# A nanobody at the strand and helix of a UPF0033 domain

The surface this nanobody covers belongs to a UPF0033 domain-containing protein from Streptomycetaceae. It takes in a strand, the acidic loop leading into it, the end of a neighbouring helix and the loop that follows that helix.

Target sequence: MTAAGEADITVDGTGLLCVTLLLGLRAAIEDAAPGTHVHVMATDPAAPLDLPAWCHMTGHHYLGPVPNTAEPPVYALRLTTDARPTHPDAPWHTTEPSAGRREFT

Starting nanobody: QVQLVESGGGVVQPGRSLRLSCAASGFTIINPEMGWYRQAPGKQRELVASIRGLRGRTNYADSVKGRFTISRDNSKNTMYLQMNSLKPEDTAVYYCARSTTYYGGDYPKADYWGQGTQVTVSS

A model of the two together, with the target as the first chain:
């Protein structure tokens, strides 16, 4: 396992296809605060394409692969205030935020 | 440096209440999943209650639903467990724990533990 301390949350998607990984990522970050740093461990070869695309779609900030010398590959993202959640069973489909309020202050 | 310091344990009679506190330092309590676990003599450590996220989503073991309430004060970086209607089977060492790693399923594992506080419910 990698040393702790650089991410606030880690999502271990080792051995998962990106569809399943993204469902787990959604669940892990559902109520996380904006600005939270997330590391995603992923072995699906699609992950370096799917994670940036997913971040673009949802509005989270993709930070790129984390440099390391051990398996599995790790990718970093930072949560944003205005991101849209995805459906609990459809990772490539965004939903309207519950309660829907944008803060103006 | 991460620290979790539990307090509030003690010996009480059945039917009474206790409130446990877990003061956290070295991280912001809102970001990871925070939980109370307990271990009775001769038993495996089990999750009692957890709280996570900005809105404080909670989860409870069936054995404590309706009797125990997990909460937190984010300004004090402190988590609480209010334990009402205590029963002898609630006797255990109670641990505060932090979980930062979510496995693709829904079983986050604790990566840091407090030292524990003893709760004893006996007549």
């Amino acid at each position: 396992m990698t040393a702790a301390g650089e991410a606030d949350i880690t999502v271990d998607g080792t051995g998962l296809l990106c569809v399943t990984l993204l469902l787990g990522l959604r669940a892990a970050i559902e109520d996380a605060a904006p600005g939270t740093h997330v590391h995603v461990m992923a072995t699906d070869p699609a992950a370096p394409l799917d994670l940036p695309a997913w971040c673009h779609m949802t509005g989270h900030h993709y930070l790129g692969p984390v440099p390391n010398t051990a398996e599995p590959p790790v990718y970093a993202l930072r949560l944003t205030t205005d991101a849209r959640p995805t459906h609990p069973d459809a990772p490539w489909h965004t939903t309207e935020p519950s309660a829907g309020r944008r803060e103006f202050t | 440096q991460v620290q979790l310091v539990e307090s509030g344990g003690g010996v009480v009679q059945p039917g009474r209440s206790l409130r446990l506190s877990c003061a956290a330092s070295g991280f912001t309590i809102i970001n990871p999943e925070m939980g109370w676990y307990r271990q009775a003599p001769g038993k495996q450590r089990e999750l009692v209650a957890s709280i996570r996220g900005l809105r404080g989503r909670t989860n409870y073991a069936d054995s404590v639903k309706g009797r125990f309430t997990i909460s937190r004060d984010n300004s004090k970086n402190t988590m609480y467990l209010q334990m009402n209607s205590l029963k002898p089977e609630d006797t255990a060492v109670y641990y505060c724990a932090r979980s930062t790693t979510y496995y693709g399923g829904d079983y986050p594992k604790a990566d840091y533990w407090g030292q524990g506080t003893q709760v004893t419910v006996s007549s």

At the outset, the binder's CDR3 runs along the target strand from I9 to D12, CDR2 meets the region from A27 to D31, and CDR1 lies against D8. Numbering is sequential along each chain and follows no antibody scheme.

All structures and outcomes here are computed, not measured, and real binding may differ. Each mutant is made from the best design so far, the incumbent, and compared with it.

## CDR2 beside the loop, CDR3 along the strand

Is the L54Y mutant worse at binding the target than the incumbent?

Prediction: No, it is about equivalent. L54, in CDR2, shares a backbone hydrogen bond with target D31. Tyrosine keeps that bond and also lies against target A32, A33 and P34, but the extra contact brings no clear benefit, so leucine stays.

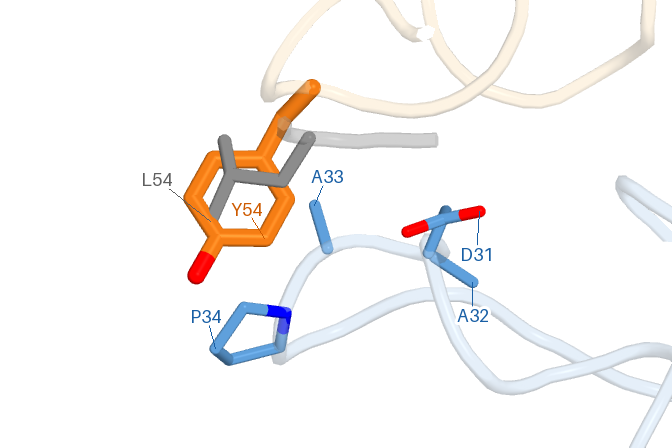
L54Y, with the old side chain in gray, the new one in orange, and target D31, A32, A33 and P34 in blue. These views use one predicted model apiece and draw its polar contacts as dashes; a bond that most other predictions lack is treated as absent in the text.

What does Y102N do to binding?

Prediction: It erodes binding. Y102, in CDR3, rests against target I9 and A28 while its backbone pairs with T10 and D12. With asparagine, the binder cannot be placed reliably. A small polar side chain is probably a poor substitute for a ring that spans nonpolar groups on the strand and helix.

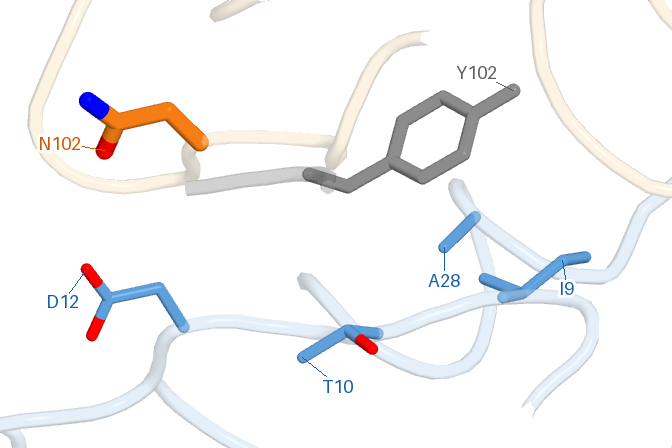
Y102N beside target I9, T10, D12 and A28.

With Y103S, would the binder hold the target more firmly?

Prediction: No, about as firmly as before. The tyrosine lies against target D12, which serine only grazes. This ring seems to contribute little, unlike the one next door, and the starting design remains the incumbent.

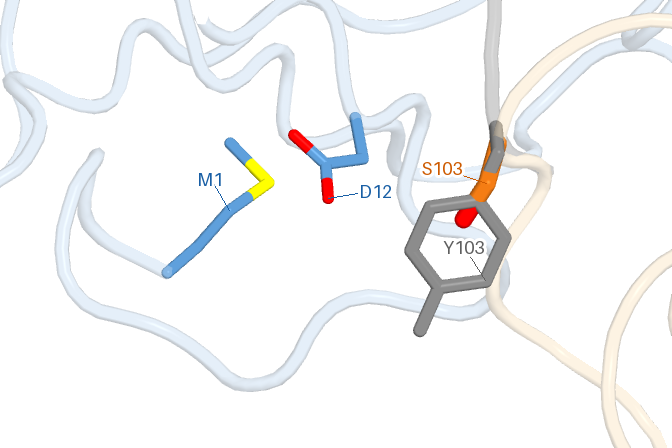
Y103S with target M1 and D12.

How does T100K alter the way the binder recognises the target?

Prediction: Recognition improves. Both residues pair their backbone with target T10, but lysine also hydrogen-bonds to the backbone of A7. Its reach and positive charge plausibly suit this acidic loop, even though binder N31 loses a hydrogen bond to target T36. T100K is carried forward.

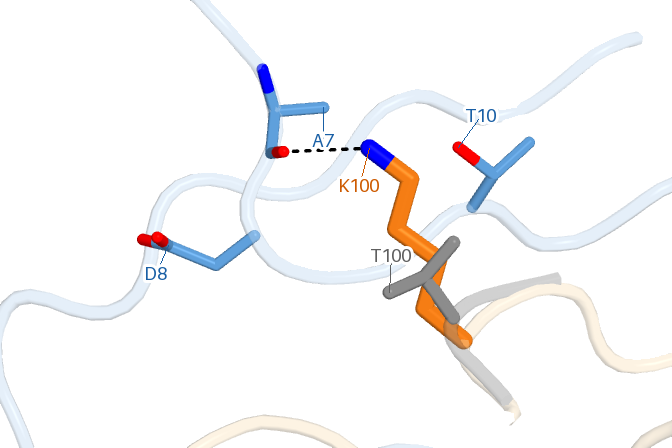
T100K near target A7, D8 and T10.

## CDR2 at the end of the helix

Does the R52M mutant bind less well than the incumbent?

Prediction: Yes, far less well. R52 hydrogen-bonds to the backbone of target A27, and the methionine mutant has no dependable modelled arrangement. Carbonyls at the end of a helix often have room for a hydrogen-bond donor, which may explain why a long but nonpolar side chain cannot stand in for arginine.

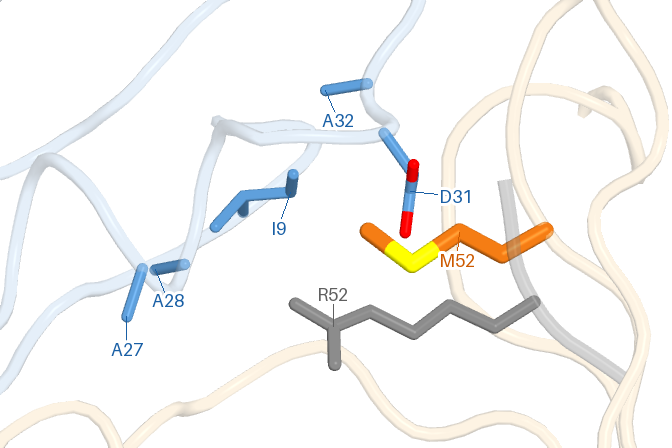
R52M among target I9, A27, A28, D31 and A32.

How does R52S change binding?

Prediction: It weakens binding. Where arginine reaches the backbone of target A27, serine makes no lasting contact. Serine can donate a hydrogen bond but is presumably too short to deliver it here. The incumbent keeps R52.

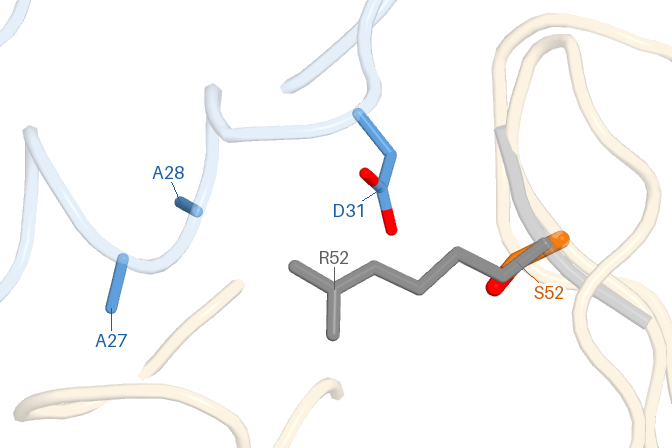
R52S with target A27, A28 and D31.

## CDR1 and CDR3 at the acidic loop

Would N31V give the binder a firmer hold?

Prediction: No, a much looser one. In the incumbent, N31 of CDR1 sits against target D8 and hydrogen-bonds to it. The valine mutant yields no trustworthy placement, so the reason is an inference: a branched hydrocarbon side chain offers the aspartate no polar partner.

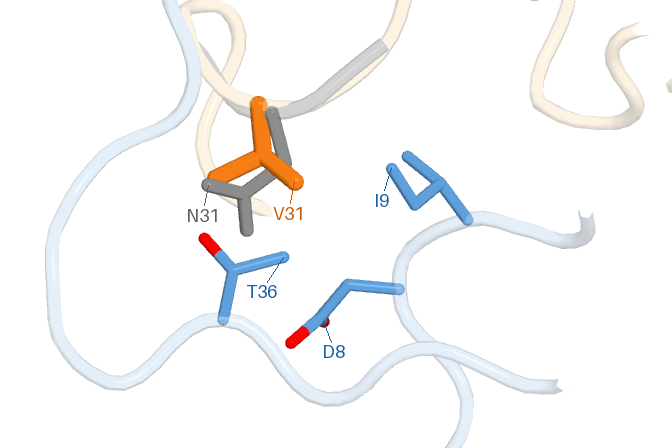
N31V beside target D8, I9 and T36.

What happens to recognition with K100S?

Prediction: Recognition worsens. Serine preserves the backbone pairing with target T10 but gives up the hydrogen bond to A7. Both serine and threonine rank below lysine, suggesting that this position benefits from length, positive charge or both. K100 stays.

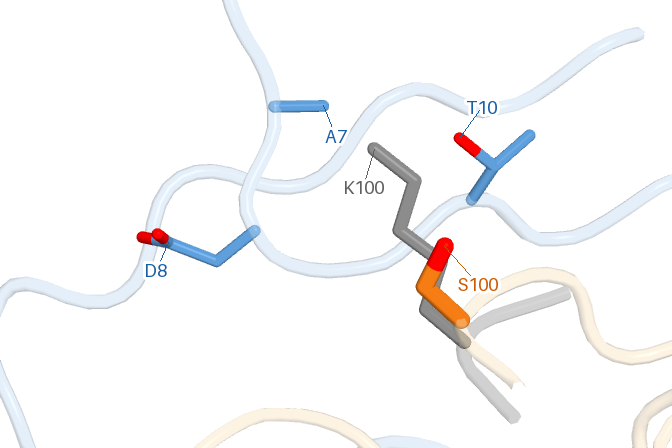
K100S near target A7, D8 and T10.

## Around the helix and the loop beyond it

Is the D106L mutant a poorer binder than the incumbent?

Prediction: No, it is far better. Aspartate and leucine at this CDR3 position both merely brush target A27, so direct contact does not explain the gain. The new contacts arise in CDR2: R52 bonds to the backbone of target A28, L54 settles against A32, and R55 against D31. Removing a negative charge near an acidic surface may help the binder seat itself. D106L joins T100K in the incumbent.

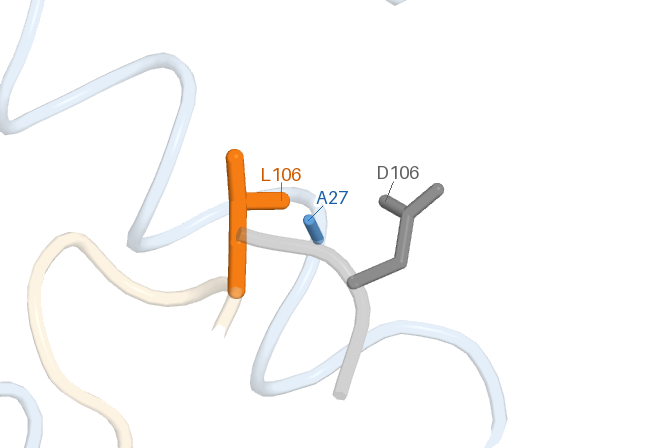
D106L next to target A27.

What effect does L54G have on binding?

Prediction: It erodes binding. Glycine keeps the backbone bond with target D31 but loses leucine's packing against D31, A32 and A33. Its neighbours shift too: the salt bridge to D31 passes from binder R55 to R52, which lets go of target A28. Lost packing and a more flexible loop could both contribute.

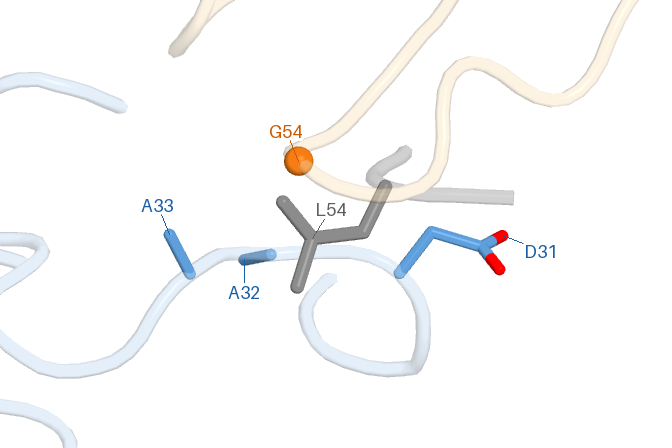
L54G beside target D31, A32 and A33.

## The base of CDR3 and the tip of CDR2

If the binder carried D111A, would it grip the target more firmly?

Prediction: No, far less firmly. Neither residue has a persistent contact with the target. However, binder K100 loses its bond to target A7 and its packing on D8, while binder R98 takes up a bond to A7, and L54 and R55 gain bonds to target D31. D111 may help hold CDR3 in shape, though the contacts alone do not account for so large a drop.

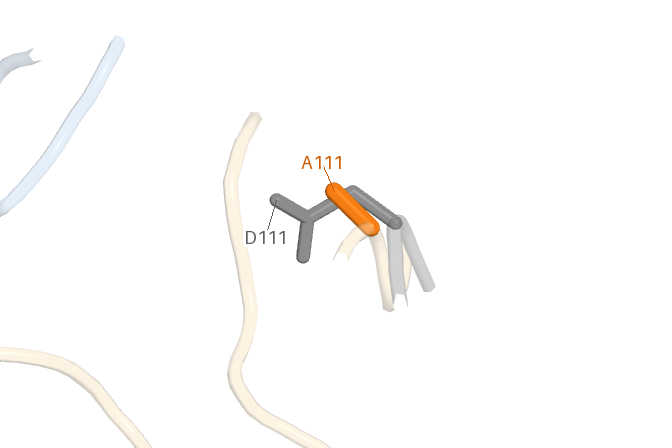
D111A, with no target residue near enough to be drawn.

How does L54I affect recognition of the target?

Prediction: Recognition is essentially unchanged. Isoleucine retains the backbone bond with target D31 and the contact with A33, but no longer packs against D31 or A32. Binder R55 also loses its packing on D31. Partial coverage of this loop seems to suffice, and the incumbent stands.

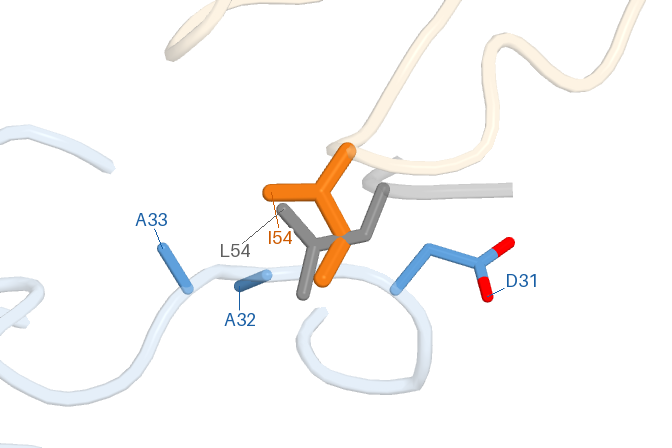
L54I against target D31, A32 and A33.

## CDR3 on the strand

Does the Y102F mutant bind worse than the incumbent?

Prediction: No, it binds better. Phenylalanine keeps the contact with target I9 and the backbone pairing with T10 and D12, though not the contact with A28. Elsewhere, the backbone of binder R55 gains a bond to target D31, while R52 loses its bond to A27 and K100 its packing on D8. These exchanges give no clear explanation, but the site appears to suit a ring without the polar hydroxyl. Y102F is carried forward.

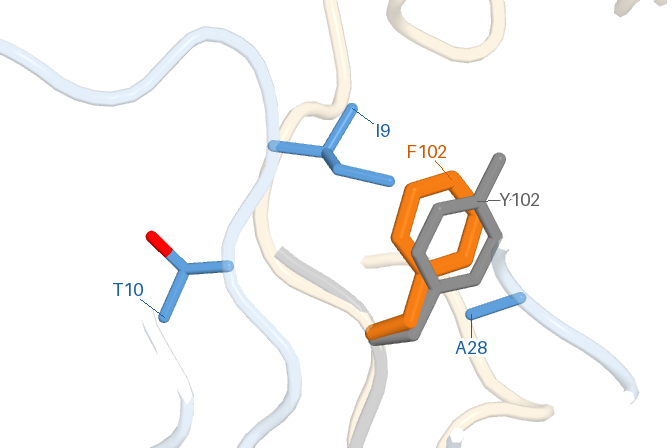
Y102F with target I9, T10 and A28.

What does T101E do to binding?

Prediction: It weakens binding. Threonine and glutamate both rest against target T10, so the contacts do not reveal why. Glutamate brings negative charge to an already acidic surface, and it also replaces a branched residue that favors an extended backbone. Either could matter.

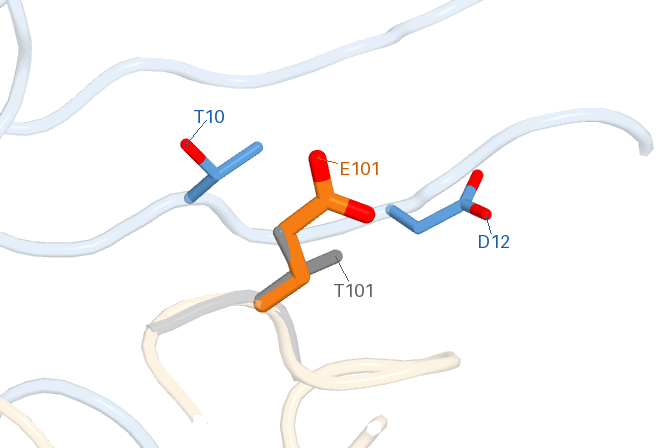
T101E beside target T10 and D12.

## CDR2 around target D31

Would the binder hold on more tightly with G53E?

Prediction: No, much less tightly. Glycine and glutamate each make only glancing contact with target D31. Yet binder L54 comes away from target A32 and A33, and the backbone of R55 loses its bond to D31. Charge repulsion, or a loop shape that depends on glycine, may be responsible.

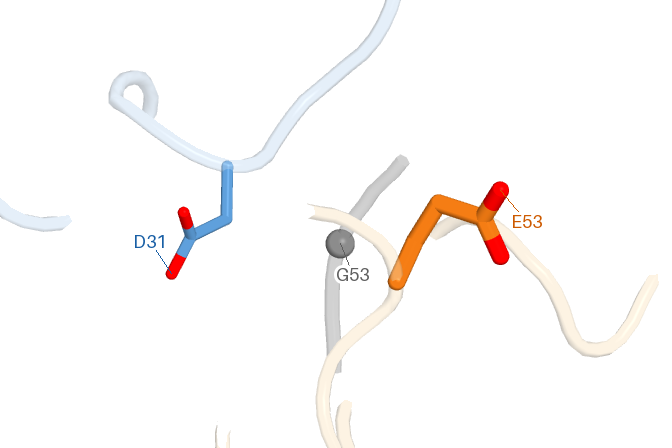
G53E next to target D31.

How does L54G alter recognition now that the incumbent carries F102?

Prediction: Recognition worsens. The backbone pairing with target D31 survives, but packing on A32 and A33 disappears, as do further bonds to D31 from the backbone of binder residues 54 and 55. Since tyrosine and isoleucine are tolerated and glycine falls behind in both backgrounds, this position probably needs some bulk more than an exact shape.

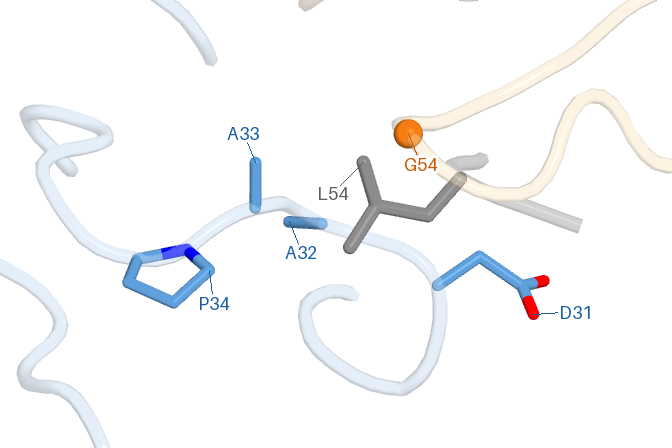
L54G with target D31, A32, A33 and P34.

## The edges of the interface

Is the N31R mutant worse at binding than the incumbent?

Prediction: No, it is roughly equivalent. Arginine keeps the contact with target D8 and adds hydrogen bonds to T36 and the backbone of P34. Some earlier contacts return, including binder F102 against target A28, but K100 loses a salt bridge to target E6. Set beside valine, this suggests that position 31 accepts hydrogen-bonding side chains of different lengths. N31 stays.

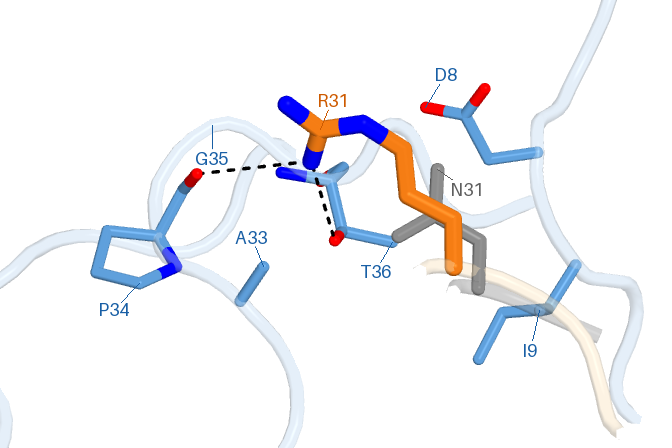
N31R among target D8, I9, P34 and T36.

How does G104H change binding?

Prediction: It leaves binding about as it is. Histidine preserves this CDR3 position's backbone bond with target D12 and adds contact with L16. There seems to be room for a side chain here but little reward for it, and the edit is not kept.

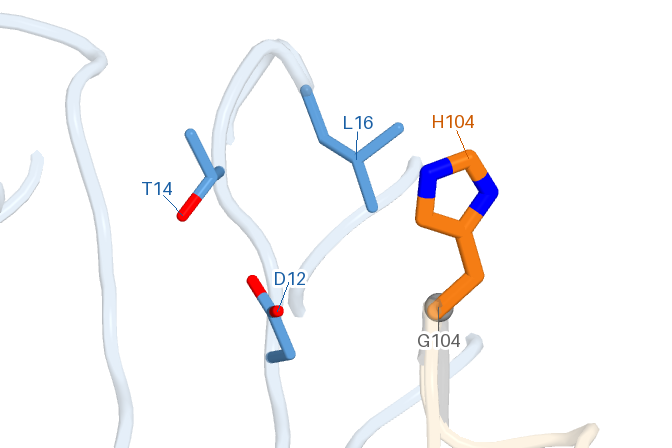
G104H near target D12, T14 and L16.

## The whole interface

The best design overall carries T100K + Y102F + D106L. It ranks far above the start, and its interface is predicted with confidence.

Final nanobody: QVQLVESGGGVVQPGRSLRLSCAASGFTIINPEMGWYRQAPGKQRELVASIRGLRGRTNYADSVKGRFTISRDNSKNTMYLQMNSLKPEDTAVYYCARSKTFYGGLYPKADYWGQGTQVTVSS

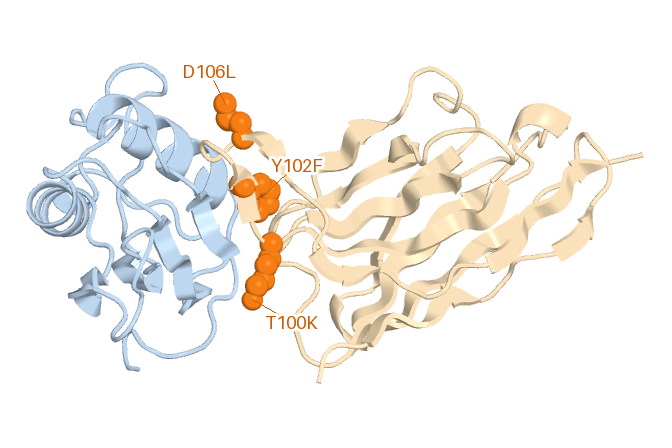
The final complex, with the target in pale blue, the binder in pale orange and the side chains that differ from the start as orange spheres.

What, then, does this target want from a binder? Along the strand, the predictions favor a CDR3 whose backbone pairs with target T10 and D12. They favor lysine at binder position 100, reaching target E6 and A7, and an aromatic ring at 102, preferably phenylalanine, against I9. Near the helix, leucine is strongly preferred to aspartate at 106.

In CDR2, they favor arginine at 52 to bond with the helix backbone, glycine at 53, and a bulky side chain at 54 over target A32 and A33. Binder R55 and R57 form modelled salt bridges with target D31 and E30, although no mutant tests them. In CDR1, position 31 does well with a polar residue beside target D8.

The predictions argue against acidic side chains at binder positions 53, 101 and 106, against shrinking 52, 54 or 100, and against methionine at 52, valine at 31 or asparagine at 102. Not every acid should go, however: D111 appears to matter without any lasting contact with the target. Nor does added contact guarantee a gain, since larger side chains at 31, 54 and 104 touch more of the target and leave predicted binding about the same.